A nanobody against a putative Serratia T6SS immunity lipoprotein

The starting design was a 123-residue nanobody, modelled against a putative type VI secretion system (T6SS) immunity periplasmic lipoprotein from Serratia, or possibly one domain of it. All structures and outcomes here were computed, and none was tested experimentally.

Target sequence: MKKLFFLNFVFLLTACPGYQDKIVAKIPANVAIKDNDVCIWSHGQKGEKVTAIQIYSEEGGRLVKTFSDNPLYPDDKECLPTFSYKFKLGDNYRIYYDIQASEGKFYQLTASFTLLSDEKGSLHINKDEIK

Starting nanobody: QVQLQESGGGLVQAGSSLRLACAATGSISNIYAMGWYRQAPGKQRGMVAIIRDDGDTEYADSVKGRFTISRDNAKNTVYLQMNSLKPEDTATYYCHAEVFQKRGGRWRLYDYWGQGTQVTVSS

In silico complex, binder last:
């Protein structure tokens, strides 16, 4: 009984490949302002699938969309869609894109920033420190 | 379309200095980054120095403390000040730019390269 319970506990640790598969690499994305909207991009995204987006704001609404059955295929270094999310000045955002790079290979593109304006009212990005 | 023109290469003795320049022309209103890459015969092209639109800079470890990248925004020109040159710095130096351009209603970051300028450092 004690050996069966220990074996089951060890098997759960080693036989949880789905637990390990849920731990995906997080790759910082680039962020800029284009046409008064947020542009998020990365290198090498051509041929990869975008299967989900999550946008969290400190003060505003969240966006969570999944589209694994109908994924997006952006060009390399193309601005990724934000699905008309309304960004507000002074708010902090965290954005995640779920990427399938190839069969069985997954990662998240991440962005963390505050949206600010200069004295002329032009939008600019203040990126959170990457550690 | 963007054109990059390098200048300032040449043959110098070890310990000397050179200053490279790269002028950008064309559809350049949204330059995100400019920089220098180098390629010696039989080697892959490698990053030397980058300067971004926010003034952030990046250097290869092999040139830190000896090379300085700078930018003149009025001329859309970047410079590479190369001090304490070594024979290992011998390479073709290529200017590189990343420029945001809107094509077909979509913003994308496009890569542009100069033709290269030779730097040769003799012992």
């Amino acid at each position: 009984m004690k050996k069966l319970f220990f074996l089951n506990f060890v098997f759960l640790l080693t036989a949880c490949p789905g637990y390990q598969d849920k731990i995906v690499a997080k790759i910082p994305a680039n962020v800029a302002i284009k046409d008064n909207d947020v542009c998020i991009w990365s290198h090498g995204q051509k041929g990869e699938k975008v299967t989900a987006i999550q946008i969290y704001s400190e003060e505003g609404g969240r966006l969570v969309k999944t589209f694994s059955d109908n994924p997006l295929y952006p060009d390399d270094k193309e601005c990724l869609p934000t699905f008309s999310y309304k960004f507000k000045l002074g708010d902090n955002y965290r954005i995640y894109y779920d990427i399938q790079a190839s069969e069985g290979k997954f990662y998240q593109l991440t962005a963390s920033f505050t949206l600010l304006s200069d004295e002329k009212g032009s939008l600019h990005i203040n990126k959170d420190e990457i550690k | 379309q963007v054109q990059l023109q390098e200048s300032g290469g040449g043959l110098v003795q070890a310990g000397s200095s050179l200053r490279l320049a790269c002028a950008a022309t064309g559809s350049i209103s949204n330059i995100y980054a400019m920089g220098w890459y180098r390629q010696a015969p039989g080697k892959q092209r490698g990053m030397v120095a980058i300067i971004r639109d926010d003034g952030d800079t990046e250097y290869a470890d092999s040139v830190k403390g000896r090379f300085t990248i700078s930018r003149d925004n009025a001329k859309n020109t970047v410079y590479l000040q190369m001090n304490s040159l070594k024979p290992e710095d011998t390479a073709t130096y290529y200017c590189h730019a990343e420029v945001f351009q809107k094509r077909g209603g979509r913003w994308r970051l496009y890569d542009y390269w100069g033709q290269g300028t030779q730097v040769t450092v003799s012992s």

Numbering runs sequentially along each chain, without an antibody scheme. The nanobody sat mainly on its CDR3 loop. Its Phe100 lay against target strand residues Ala32, Lys34, Cys39 and Trp41, while its residues 107 to 109 followed the backbone of the target loop from Asp76 to Cys79. Binder Glu98, Lys102, Arg106 and Asp111 formed salt bridges. From CDR1, Asn30 hydrogen-bonded to target Lys34 and Tyr32 touched target Trp41.

1. For the p.Arg108Ala design, predicted binding was worse than at the start. In CDR3, Arg108 had hydrogen-bonded to the backbone of target Asp76 and rested against Glu78. Alanine has neither the reach nor the charge to suit this acidic loop, which may explain why no reliable pose emerged. The start remained the working design.

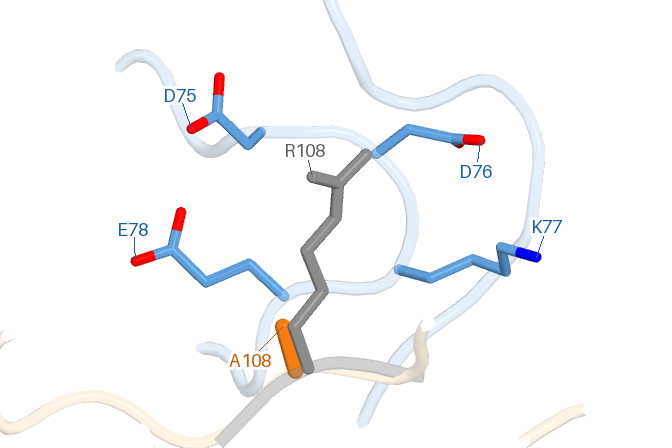
Close-up of p.Arg108Ala near target Asp76 and Glu78, with the old side chain gray, the new one orange and target residues blue. The close-ups each come from a single predicted structure, whose polar contacts are dashed; the text counts only contacts that most of the models share.

2. The p.Trp107Gln/p.Leu109Trp pair greatly weakened predicted affinity and was dropped. Binder Trp107 had covered target Lys34 and Asp35, and Leu109 had met Trp41 and Lys77; their backbones paired with target Cys79 and Lys77, respectively. Losing one ring or crowding in another could have disturbed that pairing, but the pose was too uncertain to tell.

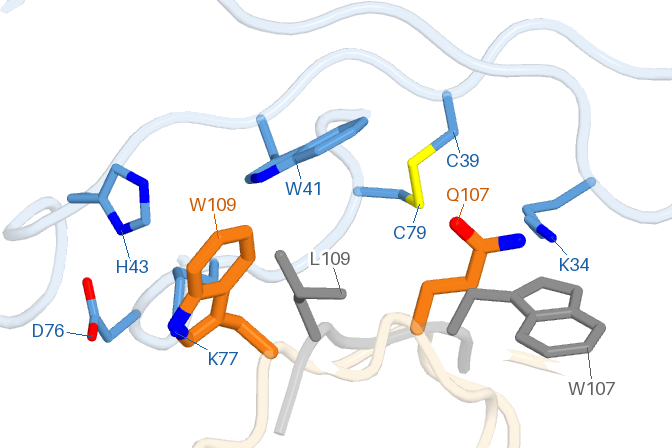
p.Trp107Gln/p.Leu109Trp overlaid on the earlier pose, near target Lys34, Trp41, Lys77 and Cys79.

3. With p.Asn30Lys, the nanobody was predicted to bind better, and this became the working design. The CDR1 side chain traded its hydrogen bond to target Lys34 for one to the backbone of Ile33. Binder Tyr32 gained contact with target Ala32, and Phe100 with Cys79, while Lys102 and Trp107 lost their polar links to target Asp35. The longer side chain may have allowed snugger seating on the strands.

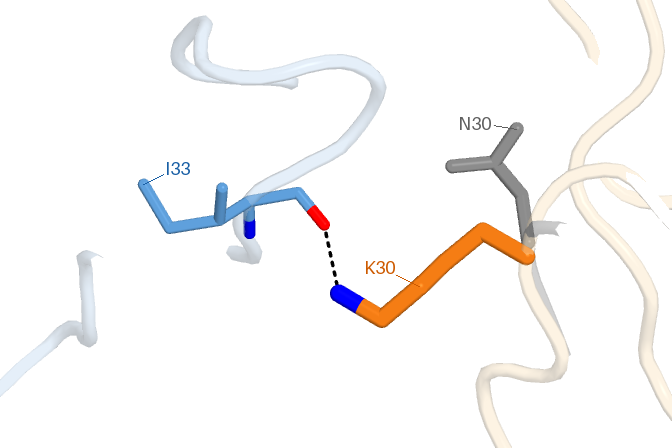
p.Asn30Lys beside target Ile33, with the old binder overlaid on the new pose.

4. When p.Lys30Asp/p.Gly104Ser was introduced, predicted binding declined, so Lys30 stayed. Asp30 swapped the bond to target Ile33 for a salt bridge with Lys34; binder position 104, in CDR3, made no lasting contact either way. The links to target Asp35 returned and binder Arg108 paired with Asp75, but Tyr32 lost target Ala32 and Phe100 lost Cys39 and Cys79. Looser packing, or losing a flexible glycine, may have outweighed the new charge pairs.

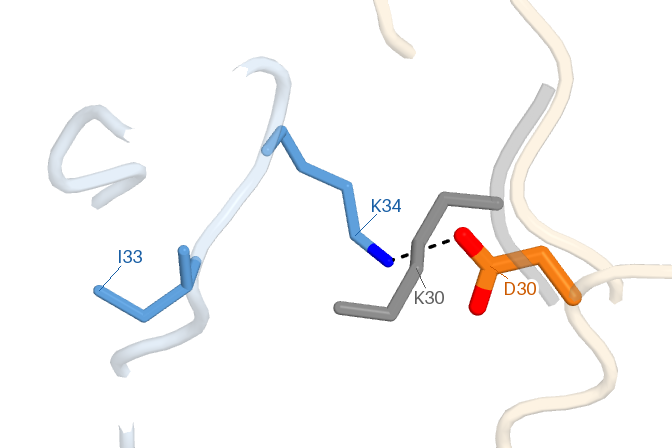
p.Lys30Asp beside target Ile33 and Lys34.

5. The p.Tyr32Arg/p.Asp111Lys pair probably impaired binding severely, by the prediction, and was discarded. Binder Tyr32 had lain against target Ala32 and Trp41, and Asp111 had paired with target Lys77. No dependable pose remained. Removing the ring and placing a positive charge near a lysine were both plausible causes.

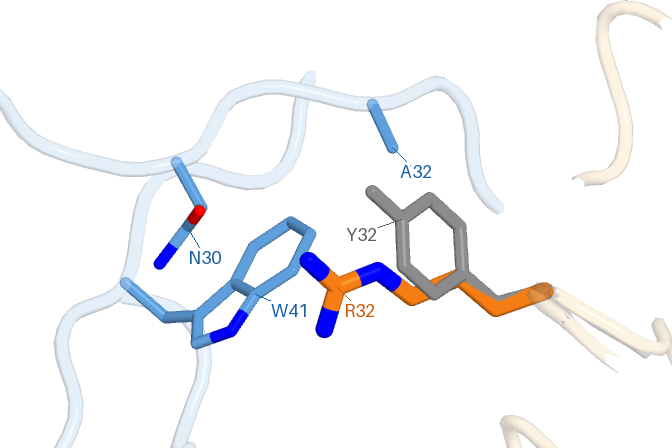
p.Tyr32Arg overlaid on the earlier pose, near target Ala32 and Trp41.

6. For p.Tyr32Arg/p.Phe100Tyr/p.Arg106Tyr, the modelled interface was far weaker, and the design was rejected. It again removed the CDR1 ring, added a hydroxyl where Phe100 met the largely nonpolar patch around target Trp41, and gave up Arg106's salt bridges to target Asp75 and Glu78. With the pose unresolved, no single mutation could be blamed.

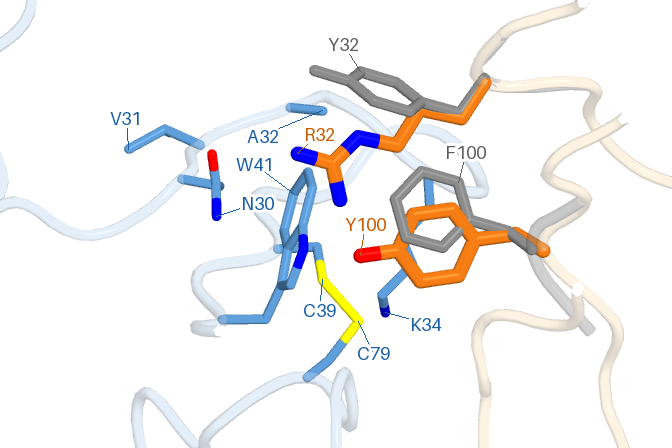
p.Phe100Tyr/p.Tyr32Arg overlaid on the earlier pose, near target Ala32, Cys39 and Trp41.

7. The p.Lys30Arg/p.Tyr32Leu pair sharply lowered predicted affinity and was set aside. Arginine kept the charge of binder Lys30, which had bonded to target Ile33, while leucine offered target Ala32 and Trp41 a nonpolar but branched surface. The complex could not be placed reliably, suggesting that shape mattered at one position or both.

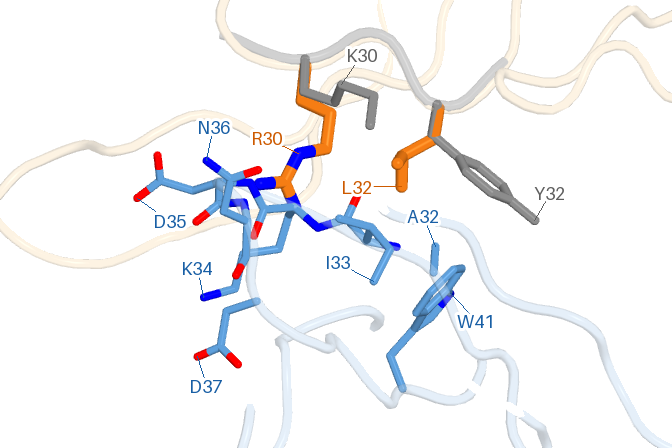
p.Tyr32Leu/p.Lys30Arg overlaid on the earlier pose, near target Ala32, Ile33 and Trp41.

8. With p.Ile31Leu/p.Tyr32Phe/p.Leu109Phe, the nanobody was expected to bind far worse, and the working design stood. Ile31, in CDR1, had made no stable contact. The other mutations removed a hydroxyl and enlarged a side chain, both beside target Trp41. Crowding at binder position 109 was conceivable, but no trustworthy pose was available to show it.

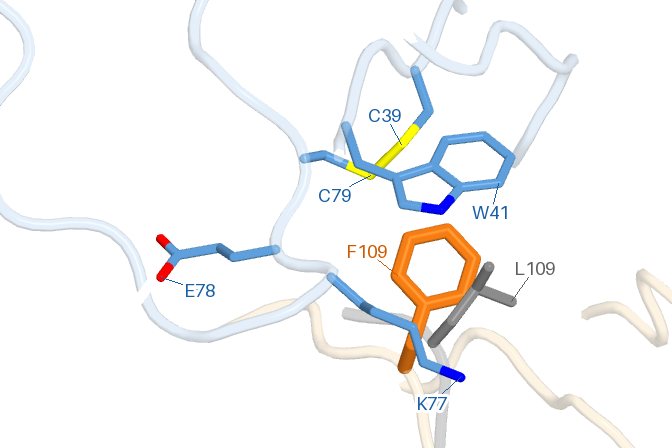
p.Leu109Phe overlaid on the earlier pose, near target Trp41 and Lys77.

9. When p.Glu98Ser was introduced, predicted binding fell steeply, so glutamate was retained. This CDR3 residue had formed a salt bridge with target Lys77, which short, neutral serine cannot make. The pose became uncertain even with binder Asp111 still present, suggesting that the aspartate could not compensate.

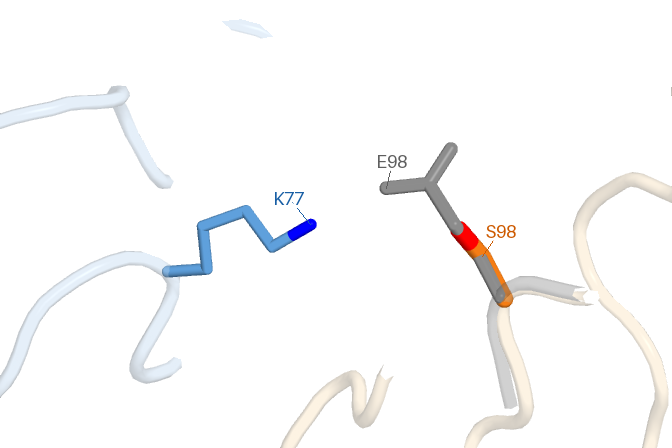
p.Glu98Ser overlaid on the earlier pose, near target Lys77.

10. The p.Phe100Trp mutation probably made little difference to predicted binding and was not adopted. The larger ring kept target Lys34, Cys39, Trp41 and Cys79 but left Ala32. Binder Lys102 and Trp107 regained their links to target Asp35, while Lys30 lost target Ile33, Tyr32 lost Ala32 and Trp107 lost its packing against Cys79. Gains and losses apparently balanced.

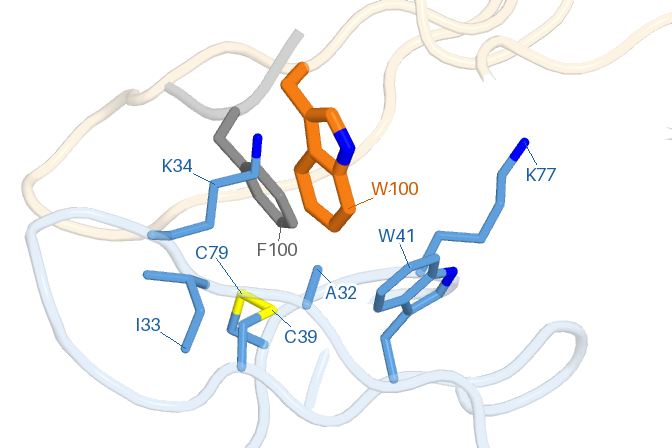
p.Phe100Trp among target Ala32, Lys34, Cys39, Trp41 and Cys79.

11. For p.Phe100Gln, the interface was predicted to be far weaker, and phenylalanine stayed. No convincing pose was found. A flexible, polar amide presumably could not cover target Cys39, Trp41 and the hydrocarbon stem of Lys34 as either ring had.

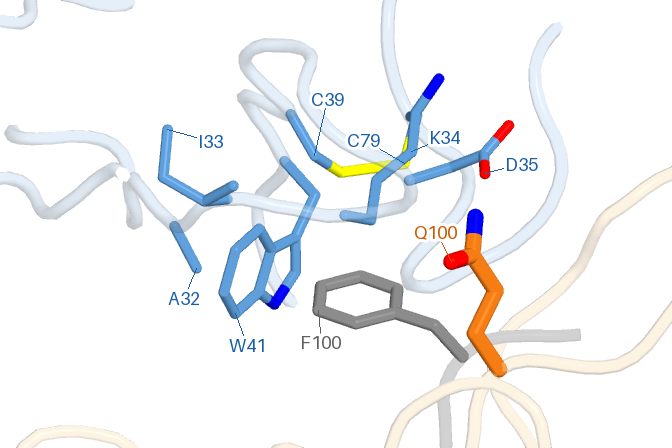
p.Phe100Gln overlaid on the earlier pose, near target Lys34, Cys39 and Trp41.

12. The p.Lys30Arg/p.Phe100Asn/p.Asp111Asn combination greatly reduced predicted affinity and was dropped. Besides changing the partner of target Ile33, it made the central ring a small amide and neutralized a partner of target Lys77. The undefined pose echoed design 11, although any of these mutations could have contributed.

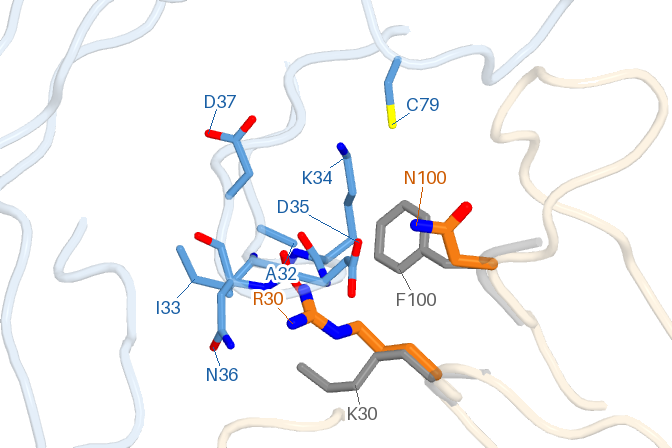
p.Phe100Asn/p.Lys30Arg overlaid on the earlier pose, near target Ala32, Ile33 and Lys34.

13. With p.Phe100Ile/p.Arg108Thr, the nanobody was predicted to bind far worse, and neither mutation was kept. Isoleucine lacked a flat face for the patch around target Trp41, and threonine lacked arginine's reach toward target Asp76 and Glu78. The pose was unreliable, and since replacing Arg108 alone had already been costly, isoleucine's share was unclear.

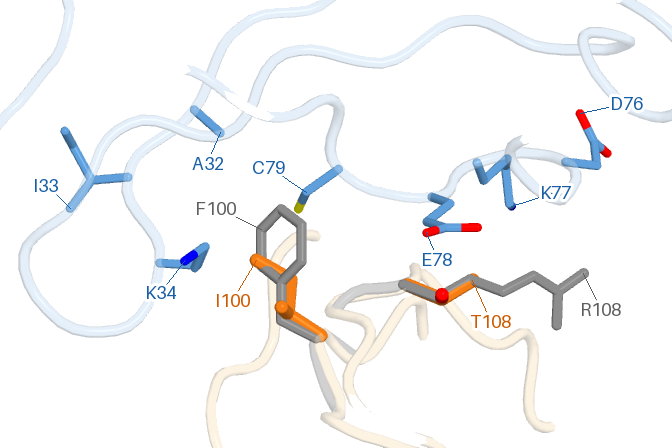
p.Phe100Ile/p.Arg108Thr overlaid on the earlier pose, near target Lys34, Asp76 and Glu78.

14. When p.Asp56Ser/p.Phe100Trp/p.Gln101Glu was introduced, predicted binding improved, giving a new working design. Trp100 sat as in design 10, again with the links to target Asp35 restored and the CDR1 contacts to target Ile33 and Ala32 lost. Binder Glu98 gained a hydrogen bond to target His43. Positions 56 (CDR2) and 101 (CDR3) had no steady contact before or after. Since tryptophan alone had been about neutral, one or both probably helped indirectly.

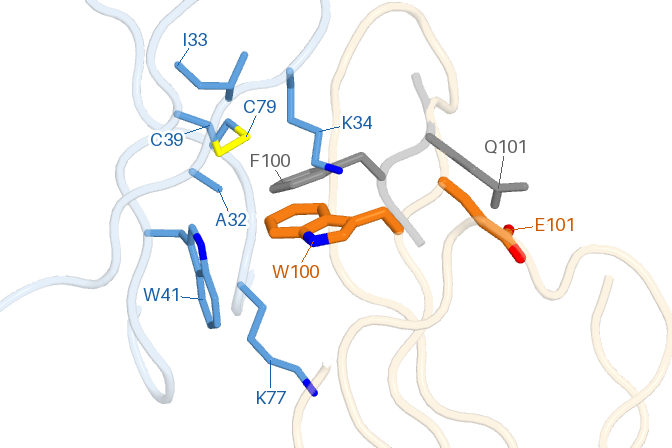
p.Phe100Trp/p.Gln101Glu near target Lys34, Cys39, Trp41 and Cys79.

15. The p.Tyr32Phe/p.Lys102Arg pair probably impaired binding greatly, by the prediction, and was rejected. Binder Phe32 still touched target Trp41, and Arg102 still formed a salt bridge with target Asp35. The contacts did not explain so large a loss.

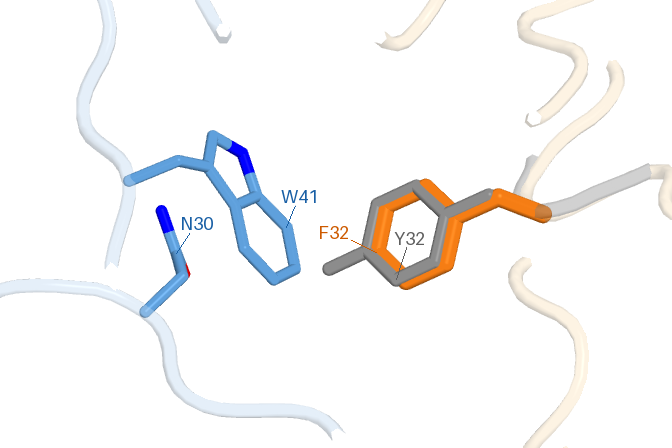
p.Tyr32Phe beside target Asn30 and Trp41.

16. For p.Lys30Asn/p.Trp100Leu/p.Leu109Phe, the modelled interface was far weaker, and the working design was unchanged. Binder Lys30 no longer had a steady contact to lose. The other mutations shrank one side chain and enlarged another against target Trp41. The pose was doubtful, perhaps because those shapes were not interchangeable.

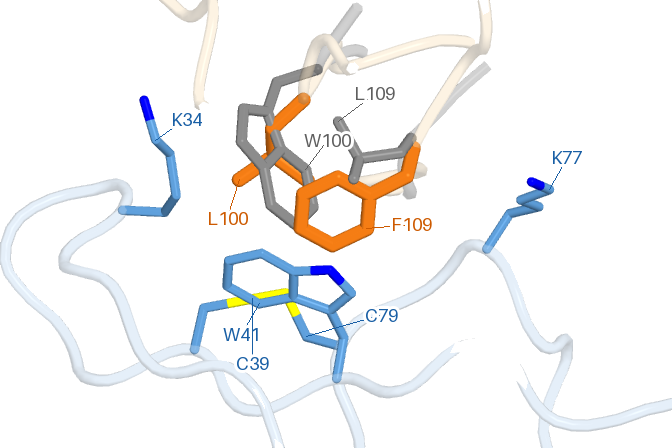
p.Trp100Leu/p.Leu109Phe near target Cys39, Trp41 and Lys77.

17. The p.Lys30Asp/p.Val99Ile pair improved predicted affinity and became the working design. Asp30 replaced an unengaged lysine and formed a salt bridge with target Lys34, while binder Arg108 lost one with target Asp75. Position 99, in CDR3, made no lasting contact with either side chain. Unlike in design 4, aspartate cost no bond to target Ile33, which may explain the difference, though the accompanying mutations also differed.

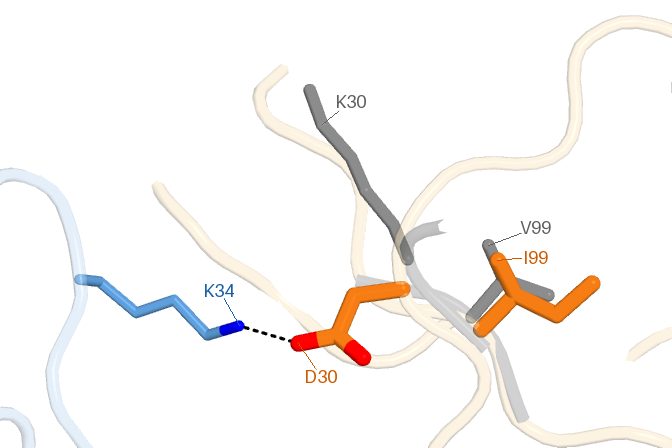
p.Lys30Asp/p.Val99Ile near target Lys34.

18. With p.Trp100Glu/p.Lys102Asn/p.Arg108Tyr, the nanobody was expected to bind far worse, and the design was discarded. It put a charge on the nonpolar patch and removed the positive partners of target Asp35 and the Asp76 loop. Any of these could explain the absence of a credible pose.

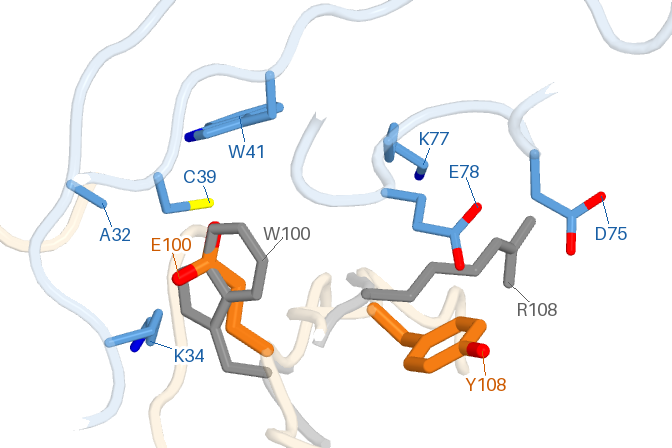
p.Arg108Tyr/p.Trp100Glu overlaid on the earlier pose, near target Lys34, Trp41, Lys77 and Glu78.

Design 17 was the best overall, carrying p.Asn30Asp/p.Asp56Ser/p.Val99Ile/p.Phe100Trp/p.Gln101Glu relative to the start. It was predicted to bind far better than the starting nanobody, with moderate confidence in its interface.

Final nanobody: QVQLQESGGGLVQAGSSLRLACAATGSISDIYAMGWYRQAPGKQRGMVAIIRDDGSTEYADSVKGRFTISRDNAKNTVYLQMNSLKPEDTATYYCHAEIWEKRGGRWRLYDYWGQGTQVTVSS

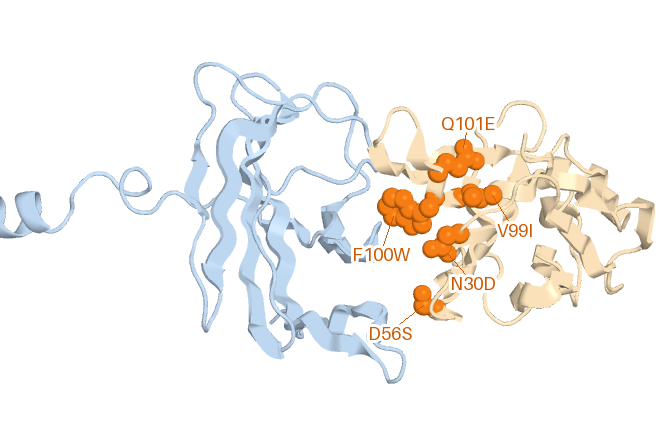
The whole final complex, with the target pale blue, the binder pale orange and side chains differing from the start shown as orange spheres.

The predictions favored phenylalanine or tryptophan at binder position 100, against target Lys34, Cys39, Trp41 and Cys79. Around it, they favored keeping Tyr32 and Leu109 against target Trp41, and Trp107 against target Lys34 and Asp35, although these were only changed in combination. Matched charges completed the interface: binder Glu98 and Asp111 for target Lys77, Lys102 for Asp35, and Arg106 and Arg108 for the acidic loop. Position 30 depended on context, with lysine favored alongside Phe100 and aspartate appearing in the best design alongside Trp100. The predictions argued against polar or aliphatic replacements at position 100, against stripping Glu98 or Arg108 of their charged side chains, and against assuming that conservative swaps at the interface are harmless.